Q: The target is excinuclease ABC subunit C from Balneolaceae, possibly just one domain of it.

Target sequence: MYQTYLIFSASKDRYYIGSTSVGVHKRLARHNEGWTRSTKSGIPWVLKYTRTFEHKSDALKCENLIKRQKSRILLRS

Starting nanobody, numbered sequentially along the chain: QVQLVESGGGVVQTGDSLMLSCTVSGHLFRYFTVGWFRQTPRKQREFVAAIDHSGSSTIYGNSVKGRFTVSRDNAKNMVYLRMNSLKPEDTAVYFCAVYYAGLYLSSDEEYYVYWGQGTQVTVSS

Here is the predicted structure of the unmutated complex.
């Protein structure tokens, strides 16, 4: 099973979007332990959205859709 | 790096009360959902109770609802499980476990990322 997830850092005022097969809560713990370079500076991260898919390709499509929506939101704010 | 230590287990009699404690290391404790689970040698691990990061929301397993109360003290990095009206069926190793809080509380052990070593509770008839 594959999860697409959206996490937020209040200290950086920034979202991060990803997908995982190891479980979103395990992946979030790794972000908050500082193992991911791109998210390390924004610890702690909190989960805002997740969705589970049977197929990796659907999780990636969902991730890309969220990235397009995130860009529109950032332009308006 | 996150360490959980349970304490307060022991041998008690049917009808007694007991309070378990869980100490969670680290400065990010206030971001964790905390759950209690229990295990006997013959059965799958059973969900007991969970409490959200603020302490404002709790859920309980059906077999313990009305008898057990979970609470937390974020200033002390501690979670408590108060167990009243204990029965022989409550005999188990009790574990605390945590995951980084998000959308809602879960009784699914697959959500829980960090686990304690457990403390034995034995209820004599």
């Amino acid at each position: 099973m594959y999860q697409t997830y959206l996490i937020f850092s209040a200290s950086k005022d920034r979202y991060y979007i990803g997908s995982t097969s190891v479980g979103v809560h395990k992946r979030l713990a790794r972000h908050n332990e500082g193992w991911t370079r791109s998210t390390k500076s924004g610890i702690p991260w909190v989960l805002k959205y997740t969705r589970t898919f049977e197929h990796k390709s659907d999780a990636l499509k969902c991730e890309n859709l969220i990235k397009r929506q995130k860009s529109r939101i950032l332009l308006r704010s | 790096q996150v360490q959980l230590v349970e304490s307060g287990g022991g041998v008690v009699q049917t009808g007694d009360s007991l309070m378990l404690s869980c100490t969670v290391s680290g400065h990010l404790f206030r971001y964790f959902t905390v759950g209690w689970f229990r295990q006997t040698p013959r059965k799958q691990r059973e969900f007991v109770a969970a409490i959200d990061h603020s302490g404002s929301s709790t859920i309980y397993g059906n077999s313990v609802k009305g008898r057990f109360t979970v609470s937390r003290d974020n200033a002390k990095n501690m979670v408590y499980l108060r167990m009243n009206s204990l029965k022989p069926e409550d005999t188990a190793v009790y574990f605390c476990a945590v995951y980084y809080a998000g959308l809602y509380l879960s009784s699914d052990e697959e959500y829980y990322v960090y686990w304690g070593q457990g403390t034995q509770v034995t209820v004599s008839s």

A: All structures and effects described here come from computational prediction, with no measurements of binding.

Q: What does G102S do in the binder's CDR3?

A: The glycine only grazes target L47. With serine, predicted affinity decreases. The model cannot place this binder reliably, so the cause is unclear, and the starting design stays.

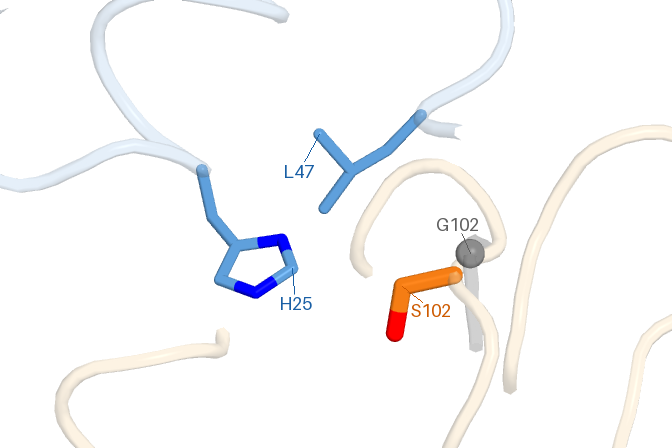
G102S near target H25 and L47, with the old residue gray, the new one orange and the target's residues blue. The close-ups each come from a single predicted structure, whose polar contacts are dashed; the text follows the consensus of the predictions, so the two can differ.

Q: What about Y100Q/G102F/Y111S, all in CDR3?

A: Y100 lies against target L28, A29 and N32, G102 brushes L47, and Y111 rests on H25. This is a much poorer predicted binder, with no dependable pose. Losing two aromatic rings may strip away packing, though the bulky F102 could also interfere.

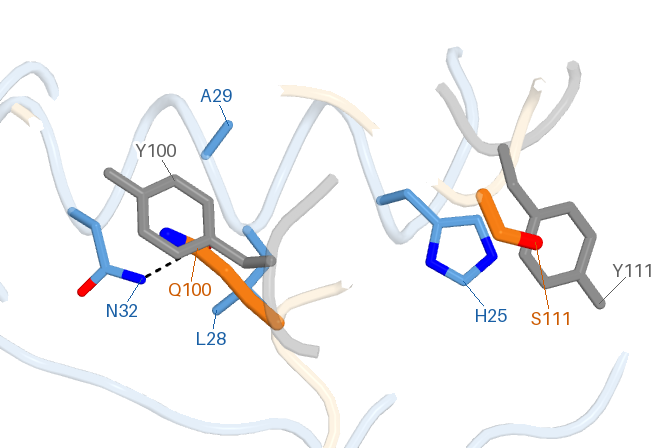
Y100Q and Y111S beside target H25, L28, A29 and N32.

Q: How does L28R/L103P/D108R/Y111W compare?

A: The binder's L28, in CDR1, touches target P44. In CDR3, L103 meets target K48, Y111 meets H25, and D108 has no lasting contact. The combination is expected to enhance affinity and becomes the best design so far. R28 hydrogen-bonds to the backbone of target N32, P103 reaches both L47 and K48, W111 keeps H25, and R108 stays free. The added hydrogen bond and a stiffer loop could both help, but no mutation is isolated.

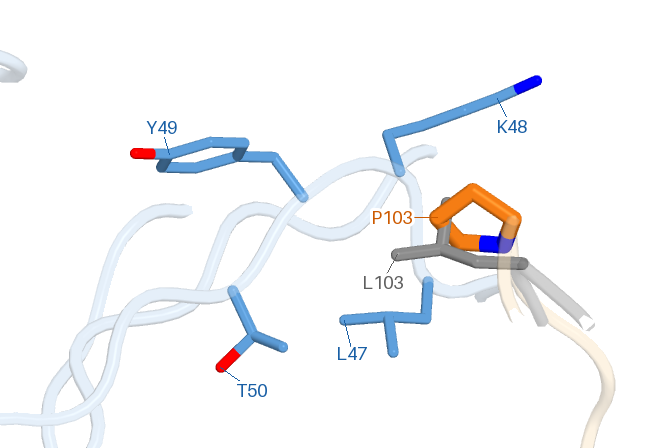
L103P alongside target L47, K48, Y49 and T50.

Q: Building on that, what happens with Y99D/Y100L/G102V/P103E?

A: These consecutive or nearby CDR3 residues span the site: Y99 on target H25, Y100 on L28, A29 and N32, G102 just touching L47, and P103 on L47 and K48. Predicted affinity decreases sharply, and the pose is uncertain. Removing two rings and introducing two acids probably suits this packing surface badly.

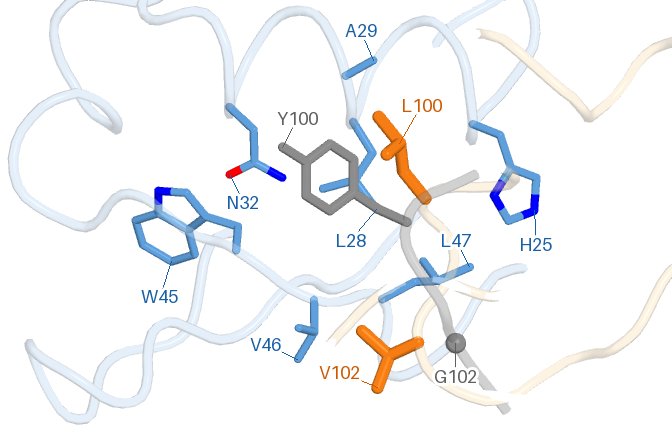
Y100L and G102V laid onto the earlier design's pose, near target L28, A29, N32 and L47.

Q: And V113Q alone?

A: This CDR3 valine sits against H25 and K26 in the target's helix. The mutant is predicted to bind far more weakly and has no reliable placement. A compact hydrophobic side chain seems to fit here better than a longer, polar one.

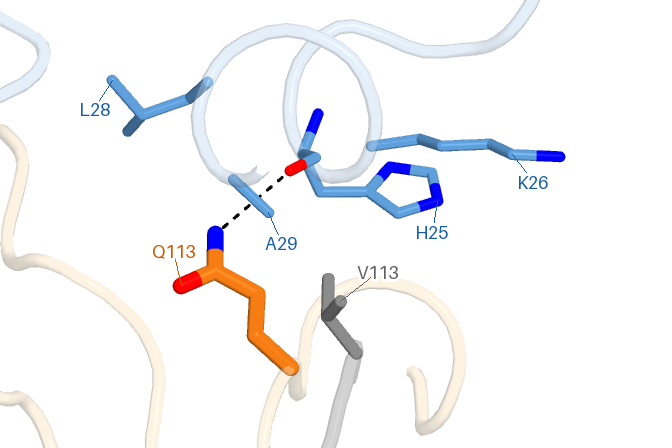
V113Q facing target H25, K26, L28 and A29.

Q: What is the effect of Y99M?

A: Y99 leans on target H25. Methionine is expected to reduce affinity. It still reaches H25, but the binder's Y114 loses contact with target A29. A flexible chain may support this region less well than tyrosine does.

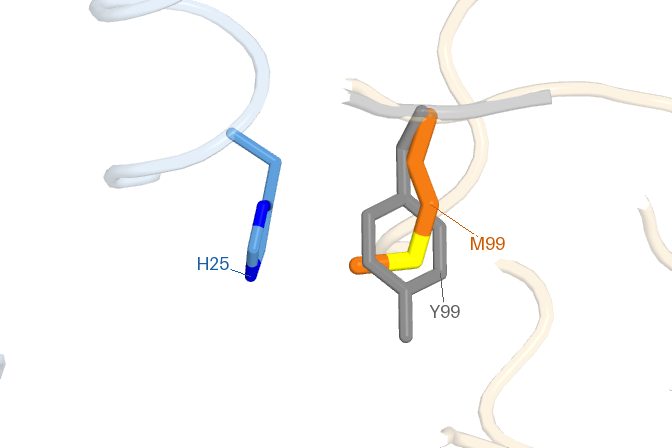
Y99M next to target H25.

Q: How does G102S/E110D fare?

A: G102 still only skims target L47, and E110, also in CDR3, makes no steady contact. Predicted affinity increases, making this the best design so far. S102 now packs against L47, while D110 stays off the target. Serine alone was unfavorable in the starting design, so its effect may depend on the neighboring P103 or other accumulated mutations, or the gain may come from D110.

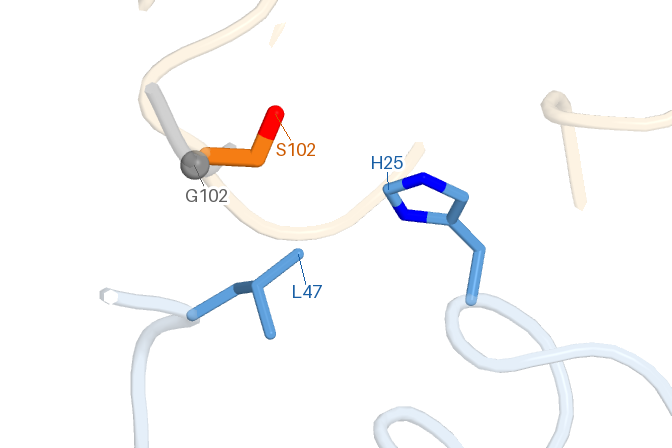
G102S with target H25 and L47.

Q: What about F32L/S56T/Y104T?

A: The binder's F32 in CDR1 and S56 in CDR2 have no persistent target contact, and Y104 in CDR3 grazes target Y49 and T50. The result is a better predicted binder, and all three mutations carry forward. None of the new residues touches the target steadily, so contacts do not explain the gain.

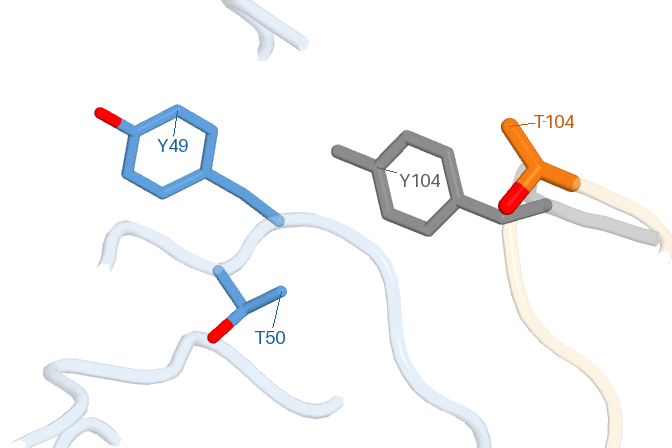
Y104T near target Y49 and T50.

Q: What does Y31S/Y99F/A101W/V113R do?

A: Y31 in CDR1 rests on target P44, Y99 on H25, and V113 on H25, K26 and now A29. A101 packs against target V46 and makes a backbone-to-backbone hydrogen bond with L47. This set is expected to reduce affinity greatly, and no trustworthy pose emerges. Tryptophan may crowd the backbone pairing, and arginine may be repelled by K26, but the effects cannot be separated.

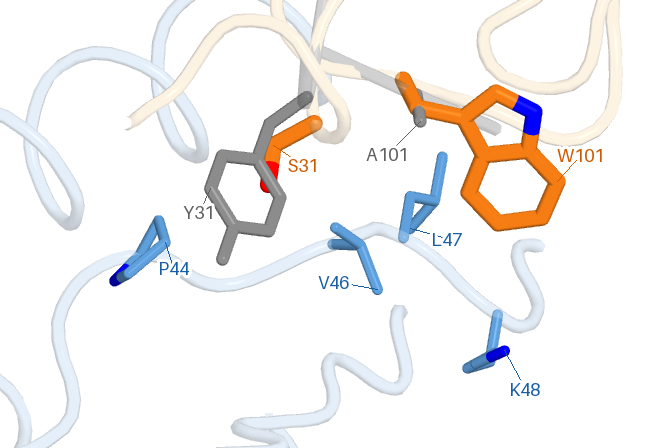
A101W and Y31S beside target P44, V46, L47 and K48.

Q: And Y31N/Y100F/S102A?

A: Y31 contacts target P44, Y100 covers L28, A29 and N32, and S102 touches L47. The design is predicted to bind much more weakly. All three replacements keep those partners, although the binder's V113 loses target A29. Removing a ring and two further hydroxyl groups may loosen the fit, but the contacts explain little of so large a drop.

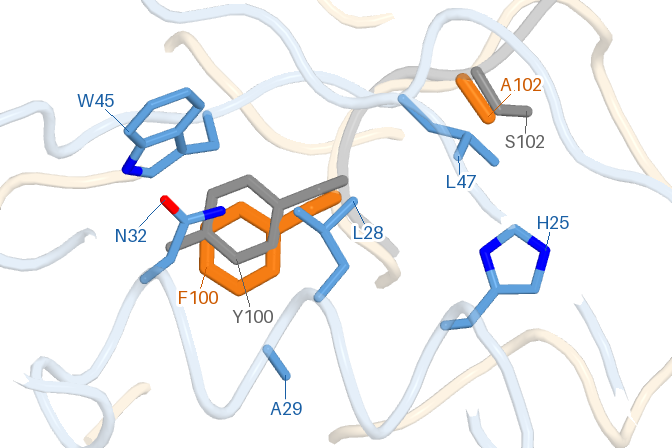
Y100F and S102A near target L28, A29, N32 and L47.

Q: What happens with Y100W by itself?

A: The tyrosine lies across L28, A29 and N32 of the target's helix. With tryptophan, the binder is predicted to bind more tightly and becomes the best design so far. W100 touches the same three residues, while the binder's Y114 gives up target A29. The broader indole ring probably covers this patch more fully.

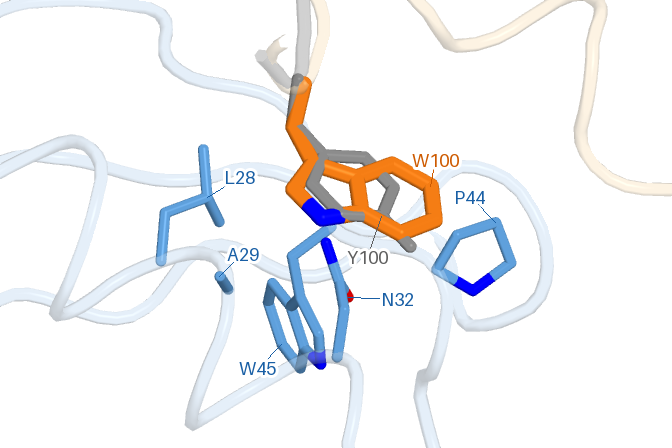
Y100W against target L28, A29 and N32, with P44 and W45 also drawn.

Q: How does W111H/Y114N compare?

A: W111 rests on target H25, and Y114, at the end of CDR3, both packs against and hydrogen-bonds to target E33. Predicted affinity decreases. H111 retains H25, but N114 has no stable contact, and the binder's Y31 loses a contact with target V46. Asparagine is probably too short to reach E33, and histidine offers less surface than tryptophan.

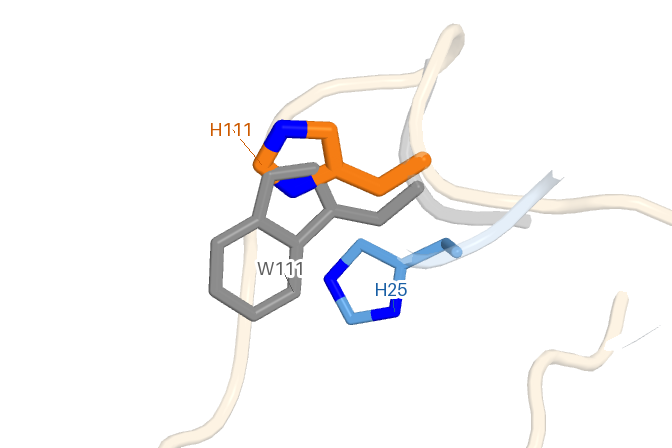
W111H beside target H25.

Q: What about P103I/Y114K?

A: P103 sits against target L47 and K48, and Y114 engages E33. The pair gives a far poorer predicted binder whose position is unresolved. Lysine could in principle pair with E33, but that evidently does not offset losing the tyrosine, the proline's rigidity, or both.

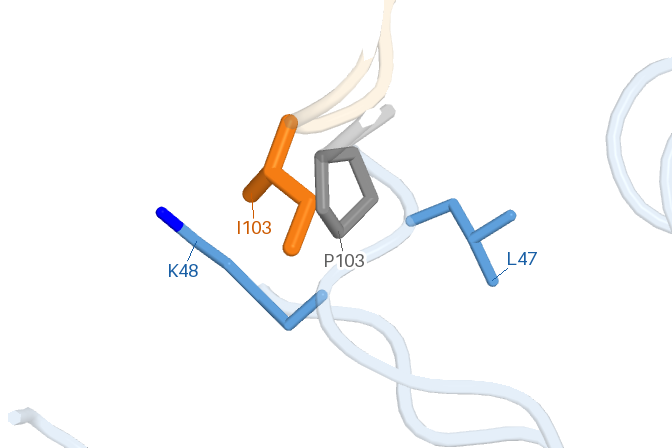
P103I next to target L47 and K48.

Q: What does Y99F/Y114F do?

A: Y99 packs against target H25, and Y114 hydrogen-bonds to E33. Removing both hydroxyl groups is expected to reduce affinity. F99 keeps H25, whereas F114 loses the hydrogen bond and only brushes E33. That bond is the likeliest cause, though a contribution from position 99 remains possible.

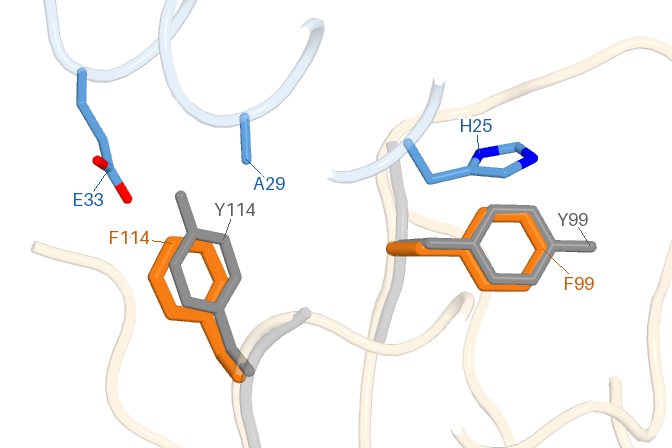
Y114F and Y99F with target H25, A29 and E33.

Q: And Y31N/W100S/A101V?

A: Y31 touches target P44 and V46, W100 spans L28, A29 and N32, and A101 meets V46 while pairing with the L47 backbone. Predicted affinity decreases steeply. N31 keeps only P44 and S100 only target L28. V101 preserves both of alanine's interactions, and the binder's Y114 regains target A29. The lost aromatic coverage is the most plausible explanation.

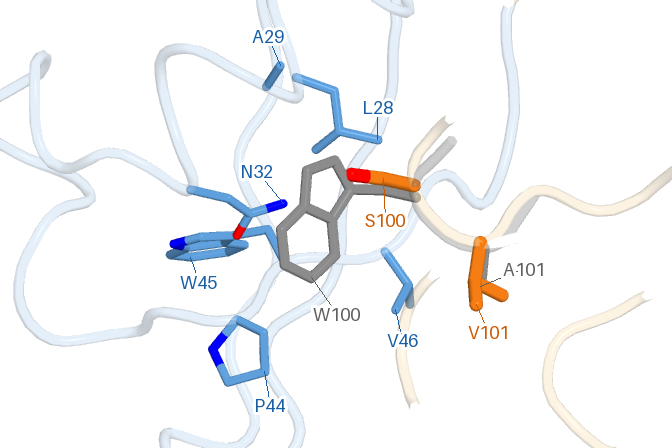
W100S and A101V near target L28, A29, N32 and V46.

Q: What happens with R28L/P103L/R108D/W111Y, which restores four starting residues?

A: R28 hydrogen-bonds to the target's N32 backbone and lies against I43 and P44. P103 touches target L47 and K48, W111 touches H25, and R108 is free. The design is predicted to bind far more weakly. The binder's L28 keeps only target P44, L103 only K48, and Y111 still meets H25, while D108 makes no contact. Binder Y31 and A101 both lose target V46, which suggests that the original four mutations together help seat the loops along the target's strand.

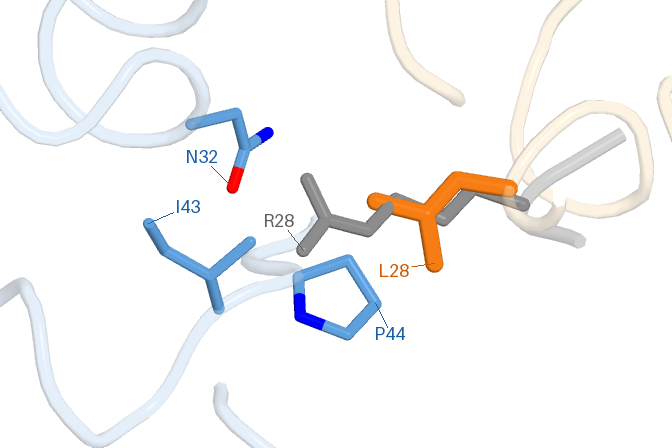
R28L beside target N32, I43 and P44.

Q: How does R28L/H53S/W100Y/T104Y fare?

A: R28 engages target N32, I43 and P44, and W100 covers target L28, A29 and N32. H53 in CDR2 and T104 have no steady partners. This is a much poorer predicted binder. Leucine again holds only P44, Y100 keeps the same three partners, and S53 and Y104 stay off the target. Binder Y31 loses target V46, V113 loses A29, and Y114 trades its packing on E33 for A29. Giving up both the arginine's hydrogen bond and the larger ring probably loosens the fit.

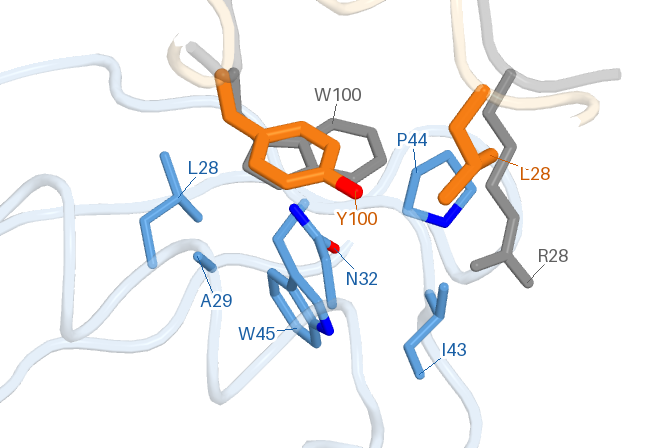
W100Y and R28L near target L28, A29, N32, I43 and P44.

Q: Which design is best overall?

A: The one completed by Y100W, carrying L28R/F32L/S56T/Y100W/G102S/L103P/Y104T/D108R/E110D/Y111W. It is a far better predicted binder than the starting nanobody, and its interface is modelled with confidence.

Final sequence: QVQLVESGGGVVQTGDSLMLSCTVSGHRFRYLTVGWFRQTPRKQREFVAAIDHSGTSTIYGNSVKGRFTVSRDNAKNMVYLRMNSLKPEDTAVYFCAVYWASPTLSSREDWYVYWGQGTQVTVSS

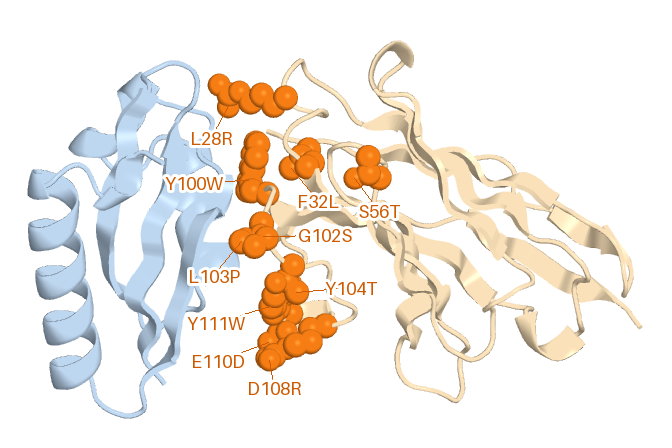
The whole final complex, with the target pale blue, the binder pale orange and side chains that differ from the start as orange spheres.

Q: What does this target want from a binder?

A: The predictions favor a CDR3 that covers the target's helix with aromatic and hydrophobic side chains. Single mutations give the clearest evidence: tryptophan over tyrosine at 100, against target L28, A29 and N32; tyrosine over methionine at 99, against H25; and valine over glutamine at 113, against H25, K26 and A29.

Combined mutations, with less certainty, favor tryptophan at 111 on target H25 and tyrosine at 114 to hydrogen-bond with E33, which the framework's Q1 also touches. Along the target's strand, they favor compact residues: A101 on V46 and paired with the L47 backbone, S102 on L47 in this loop context, and P103 on L47 and K48. In CDR1, they favor arginine at 28 to reach the target's N32 backbone, I43 and P44, and tyrosine at 31 over P44 and V46.

The predictions argue against replacing these rings with small or polar side chains, removing the hydroxyl at 114, or putting a long polar residue at 113. Bulky residues at 101 and 102 also look risky, though they appear only alongside other mutations.